User: The target is Regulator from Salmonella enterica: MKESYIKIMSFLLKNKENKLAPAQTREIADAAGLSIYQARQHLEYLCAAGLVRKISSGRGRSACWRLIC

The starting minibinder is: VSREAFERIVSRLRSIIERFEEMAREGSSAAAEALRLYRDSLARMERAAERGEFDEELFARGRNYVKFYRFFVQNQ

Predicted structure:
Amino acid sequence: MKESYIKIMSFLLKNKENKLAPAQTREIADAAGLSIYQARQHLEYLCAAGLVRKISSGRGRSACWRLIC
Amino acid sequence: VSREAFERIVSRLRSIIERFEEMAREGSSAAAEALRLYRDSLARMERAAERGEFDEELFARGRNYVKFYRFFVQNQ
């Protein structure tokens, strides 16, 4: 459980360092070894904690996420 | 943000990094990964403090990293 939060944040930091586009929830789930449902729960918690920002890509689009700088 | 409040967070981040270093030496891969995040936050805050720039966004980020550490430790 705690390891998956760290995996998510480390993945997002690596994305930021490589100047990649904000990561989709599915991409984060794959990187952290989580289901999409689990990844979303983790990301919502991190977002509420002020560590991650949710980026809407438009109505009906998958959410993207980035590490708060 | 006051210098005192900012430097309190810097001090707490230093202490947390020492704890993560101990945990990483004991084999925690999560602690080893966390070190990159926490060292980055600390370095940014230290550079800002050297310039007398007690940035509110850096302060808030540091406070959230302290809160996240408490969550991490309490759910061991």
């Amino acid at each position: 459980m705690k390891e998956s939060y760290i995996k998510i944040m480390s993945f997002l930091l690596k994305n930021k360092e490589n100047k990649l586009a904000p990561a989709q929830t599915r991409e984060i789930a794959d990187a952290a070894g989580l289901s999409i449902y689990q990844a979303r729960q983790h990301l919502e918690y991190l977002c509420a904690a002020g560590l991650v920002r949710k980026i809407s890509s438009g109505r009906g689009r998958s959410a993207c996420w980035r590490l708060i700088c | 943000v006051s210098r005192e409040a900012f430097e309190r967070i810097v001090s707490r981040l230093r202490s947390i990094i020492e704890r993560f270093e101990e945990m990483a030496r004991e084999g925690s891969s999560a602690a080893a990964e966390a070190l990159r995040l926490y060292r980055d936050s600390l370095a940014r805050m230290e550079r800002a403090a050297e310039r007398g720039e007690f940035d509110e966004e850096l302060f808030a980020r540091g406070r959230n990293y302290v809160k996240f550490y408490r969550f991490f430790v309490q759910n061991q």

Reply: All structures and outcomes here are computed predictions, with no binding measured.

User: The first step is L37I with Q76M. What happens?

Reply: Binder Leu37, in helix 2, rests against target Leu13, while terminal Gln76 has no lasting contact. The prediction is essentially unchanged. The variant cannot be placed reliably, and the start remains the running best.

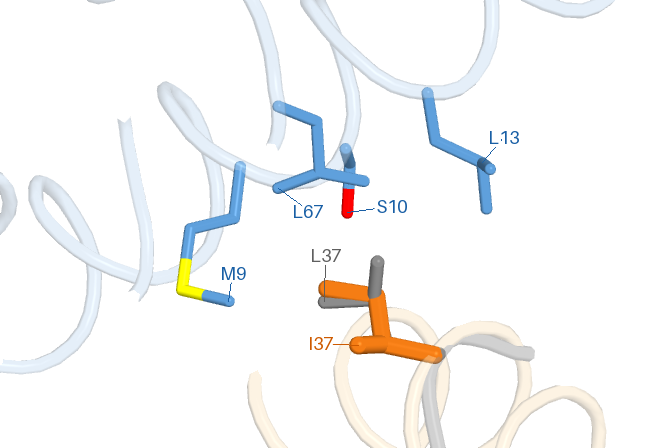
L37I overlaid on the earlier pose, old side chain gray and new orange, with target Met9, Ser10 and Leu13 in blue. Here and below, any dashes link polar atoms that lie close in one sampled model; only those that persist from model to model count as bonds in the text.

User: And E33Y with L37Y?

Reply: Glu33 grazes target Lys7 and Ser10, one turn from binder Leu37. The result is a predicted loss, with no dependable pose. Two aromatic rings may crowd this face of helix 2.

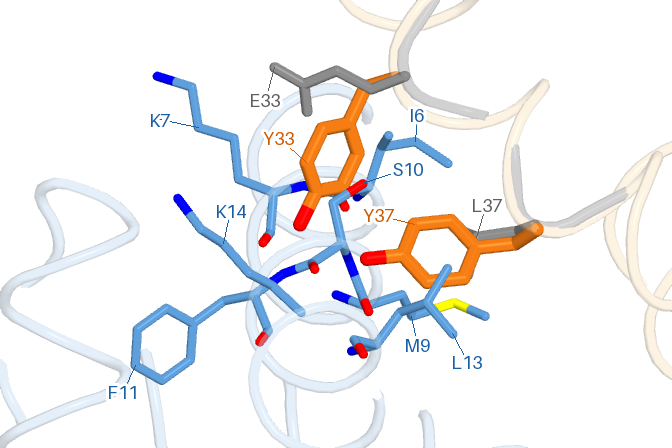
E33Y and L37Y overlaid near target Lys7, Ser10 and Leu13.

User: What about E33L, L37F, F68L and Q76S?

Reply: Besides the earlier positions, this changes Phe68 in helix 3, which contacts target Tyr5, Ile6, Met9 and Leu51. A loss is predicted, and placement is uncertain. Leucine may underfill that hydrophobic patch, though any of the four could contribute.

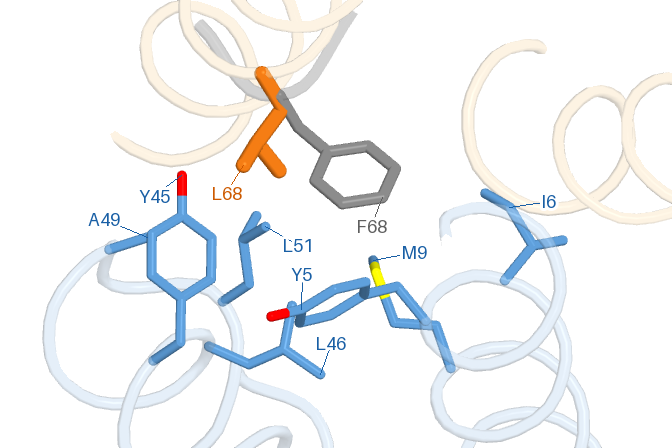
F68L overlaid near target Tyr5, Ile6, Met9 and Leu51.

User: What does N75E do?

Reply: Asn75 ends helix 3 without a consistent partner. The prediction stays level. Glutamate finds no partner either, and binder Leu37 slips off target Leu13.

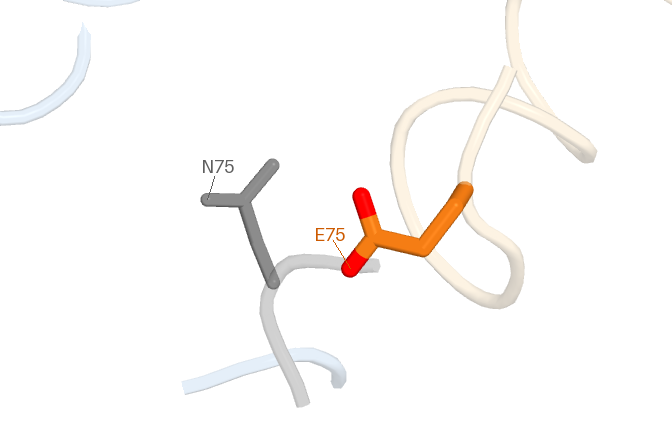
N75E, with no target residue near enough to draw.

User: A34T with Q76R?

Reply: Ala34 in helix 2 brushes target Ile6, while binder Gln76 is free. Neither gain nor loss is predicted, and the pose is too uncertain to interpret.

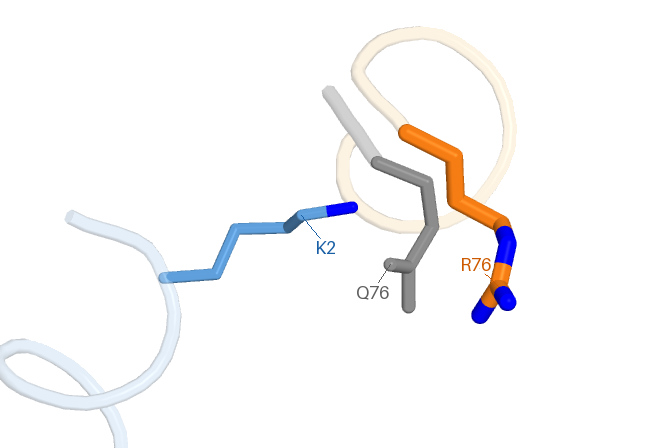
Q76R overlaid near target Lys2.

User: How about Y65L?

Reply: Tyr65 in helix 3 has no stable hold on the target. Replacing it brings a large predicted gain and a new running best. Leu65 only grazes target Leu13, but binder Glu33 now meets target Ile6, Arg61 meets target Leu13, and Arg44 forms a salt bridge with target Glu17. The smaller side chain probably lets both helices settle against the target.

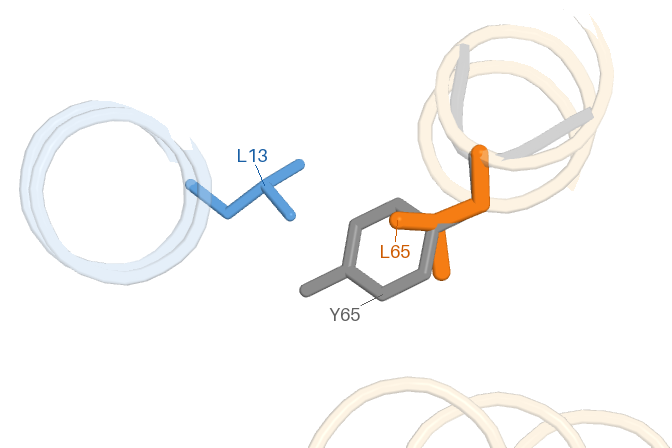
Y65L beside target Leu13.

User: From there, E26R, A60S, R61E and L65Y?

Reply: Glu26 in helix 1 lacks a partner. In helix 3, Ala60 touches target Cys69, Arg61 and Leu65 reach target Leu13, and Arg61 also pairs with target Glu17. The predicted loss is large, with no reliable pose. Restoring tyrosine may undo the gain, and Glu61 could repel target Glu17.

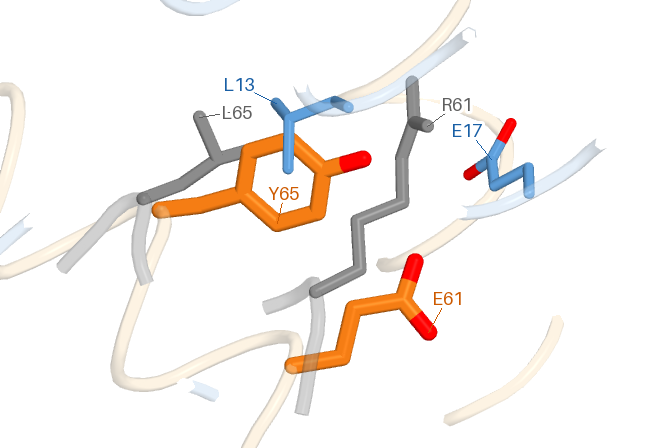
R61E and L65Y beside target Leu13 and Glu17.

User: What about E33L with Q76S?

Reply: Glu33 lies against target Ile6, and binder Gln76 remains free. This pair gives a large predicted gain and becomes the running best. Leu33 contacts target Glu3, Ile6 and Lys7, while Ser76 brushes target Lys2. Leucine plausibly suits the isoleucine and the carbon stems of its charged neighbours, although neither mutation is tested alone.

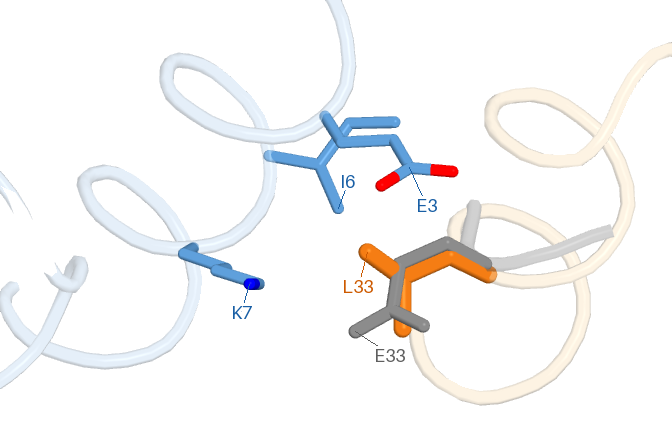
E33L beside target Glu3, Ile6 and Lys7.

User: S29K, A34W, F68I and F72E?

Reply: In helix 2, Ser29 hydrogen-bonds to target Glu3 and Ala34 touches target Ile6. In helix 3, Phe68 covers the hydrophobic patch and Phe72 meets target Lys2 and Ile6. A large predicted loss follows, without a trustworthy pose. Added bulk, added charge and two missing phenyl rings may all disrupt packing around target Ile6.

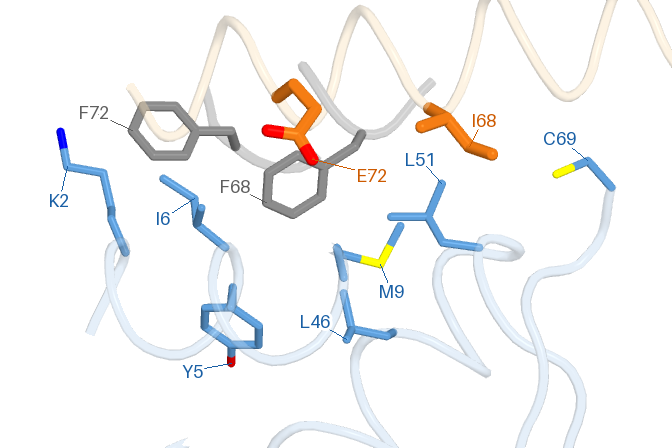
F68I and F72E beside target Lys2, Tyr5, Ile6 and Met9.

User: And S29F, A34P, K67G and F71I?

Reply: Ser29 and Ala34 start with those same contacts. In helix 3, Lys67 hydrogen-bonds to the target's Gly50 backbone, and Phe71 nestles among target Tyr5, Tyr45, Leu46, Ala49 and Leu51. This is a large predicted loss, with placement unresolved. Proline and glycine may weaken the helices, beyond removing contacts.

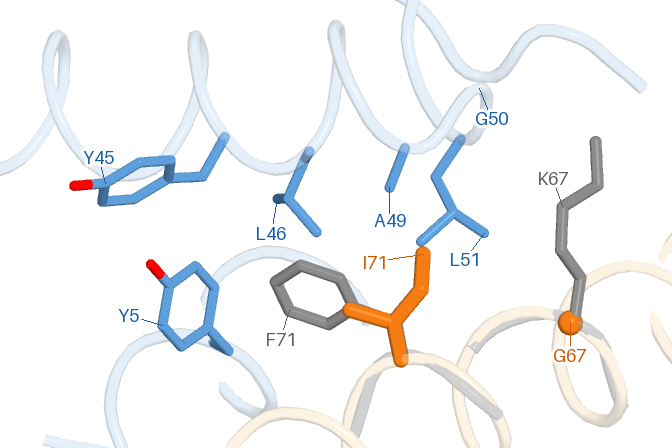
F71I and K67G overlaid near target Tyr5, Gly50 and Leu51.

User: What does N64F do?

Reply: Asn64 in helix 3 touches target Cys69. The prediction hardly moves, so the running best stands. Phe64 reaches target Met9, Leu51, Leu67 and Cys69, but binder Leu65 loses target Leu13 and binder Phe68 loses target Leu51, perhaps cancelling the benefit.

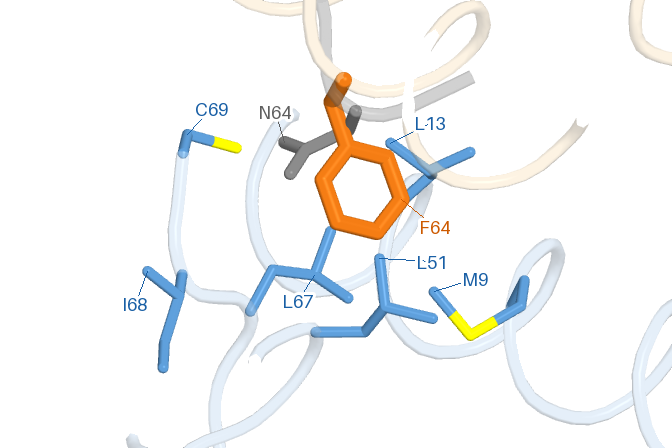
N64F beside target Met9, Leu51, Leu67 and Cys69.

User: And N64F together with L37I, A60S and K67R?

Reply: Asn64 and, faintly, Ala60 touch target Cys69. Leu37 meets target Ser10 and Leu13, and Lys67 holds target Gly50 and Leu51. A predicted gain makes this the running best. Phe64 makes the same trade as before, Ile37 and Leu65 reach target Met9, and Arg67 hydrogen-bonds to the target backbone at both Gly50 and Ile68. Arginine's extra hydrogen-bond donors may help, but its contribution is not isolated.

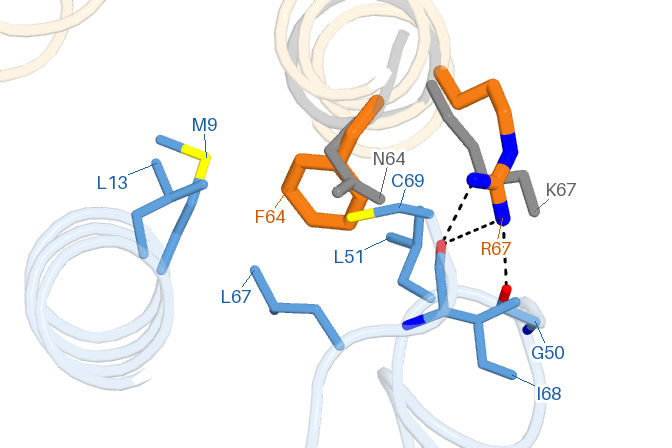
N64F and K67R beside target Met9, Gly50, Leu51 and Ile68.

User: F71D with S76Q?

Reply: Phe71 sits among target Tyr5, Leu46, Ala49 and Leu51, and Ser76 now hydrogen-bonds to target Lys2. The pair incurs a large predicted loss and has no credible pose. Burying a charged aspartate in that nonpolar site is the likely problem.

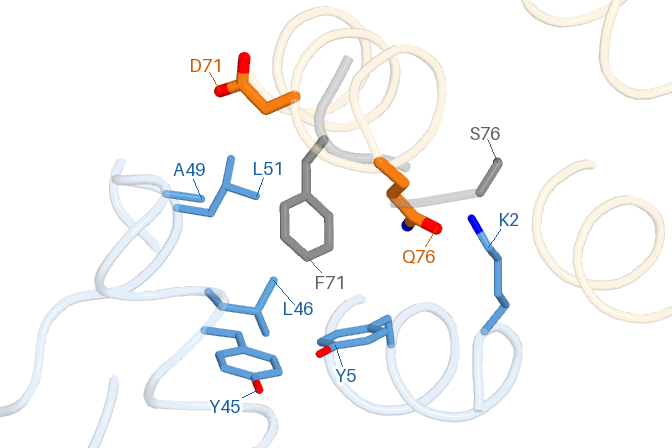
F71D and S76Q overlaid near target Lys2, Tyr5, Leu46 and Leu51.

User: How about R44Y and F68L?

Reply: Arg44 in helix 2 pairs with target Glu17, and Phe68 covers target Tyr5, Ile6 and Met9. The step yields a predicted loss. Tyr44 has no partner, Leu68 keeps only target Met9, and nearby contacts rearrange. Both the missing salt bridge and the reduced packing could matter.

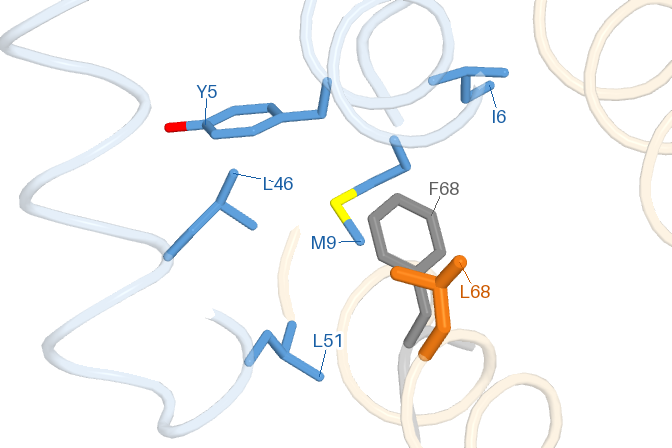
F68L beside target Tyr5, Ile6 and Met9.

User: E57W with R67V?

Reply: Glu57 in helix 3 forms a salt bridge with target Lys16, while Arg67 grips the target backbone. A loss is predicted. Trp57 leans on target Glu17, and Val67 merely skims target Leu51. Valine's side chain cannot make hydrogen bonds, which may explain the cost.

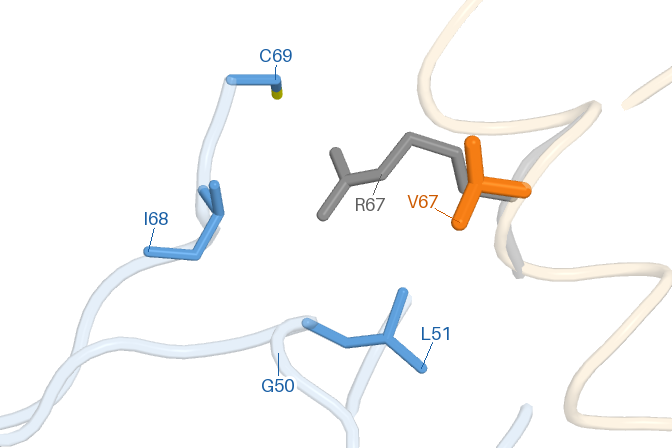
R67V beside target Gly50, Leu51 and Ile68.

User: E26R, R61I, V73R and S76Q?

Reply: Glu26 and helix 3's Val73 lack partners, Arg61 rests on target Leu13, and Ser76 bonds to target Lys2. The predicted outcome is about even, so nothing is kept. Ile61 retains the leucine contact, while the terminal hydrogen bond and binder Arg44's salt bridge disappear, suggesting neither is essential.

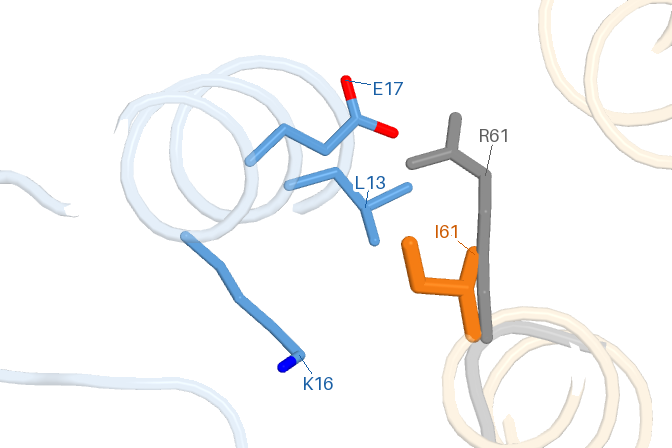
R61I beside target Leu13, Lys16 and Glu17.

User: What does E57D do?

Reply: Glu57 pairs with target Lys16. Shortening it leaves the prediction much the same. Asp57 loses the bridge, and binder Ala34 leaves target Ile6, so those contacts seem to add little.

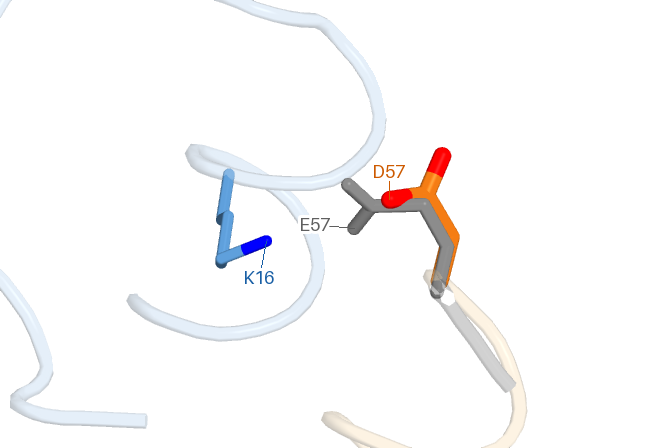
E57D beside target Lys16.

User: And A30E, R67I, F68L and F71N?

Reply: Ala30 in helix 2 touches target Lys2 and Glu3. Binder Arg67 holds the target backbone, and Phe68 and Phe71 cover the hydrophobic patch. The set produces a large predicted loss with no settled pose, probably because several anchors go at once.

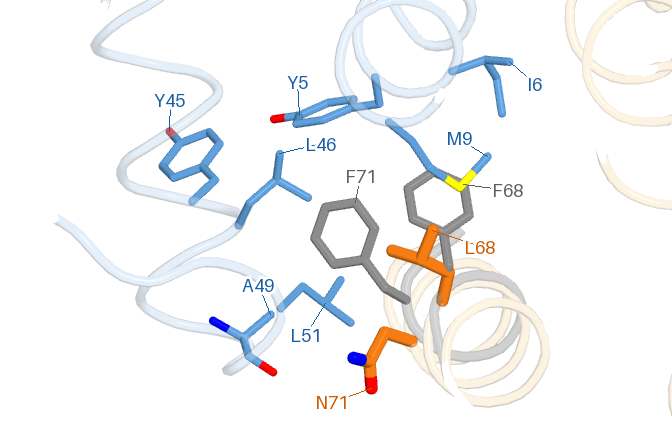
F68L and F71N overlaid near target Tyr5, Ile6, Leu46 and Leu51.

User: Which design comes out best overall?

Reply: The one carrying E33L, L37I, A60S, N64F, Y65L, K67R and Q76S, a large predicted gain over the start with a confidently modelled interface: VSREAFERIVSRLRSIIERFEEMAREGSSAAALALRIYRDSLARMERAAERGEFDEELFSRGRFLVRFYRFFVQNS

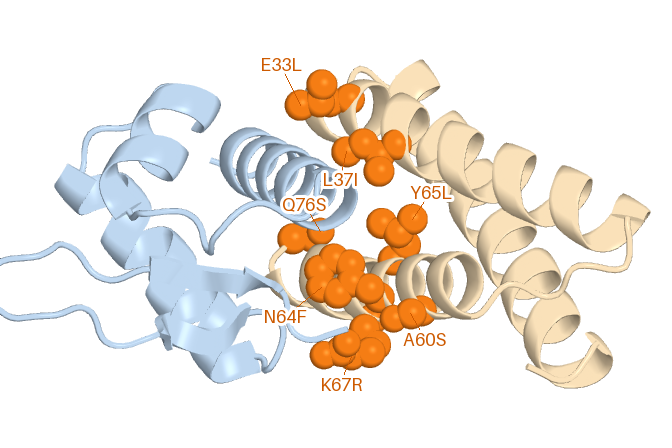
The final complex, target pale blue and binder pale orange, with mutated side chains as orange spheres.

User: What does this target want from a binder?

Reply: The predictions favor a hydrophobic face over target Tyr5, Ile6, Met9, Leu46 and Leu51. Binder Phe68, Phe71 and Phe72 carry it, with Phe64 extending it, though neutral alone. They also favor aliphatic side chains at binder positions 33 and 37, leucine over tyrosine at 65, and a long hydrogen-bond donor such as arginine at 67. The salt bridges to target Lys16 and Glu17 each appear dispensable.

They argue against shrinking the central phenylalanines or making them polar, putting aromatics at binder position 37, and placing proline or glycine in the helices, although these warnings all come from combined mutations.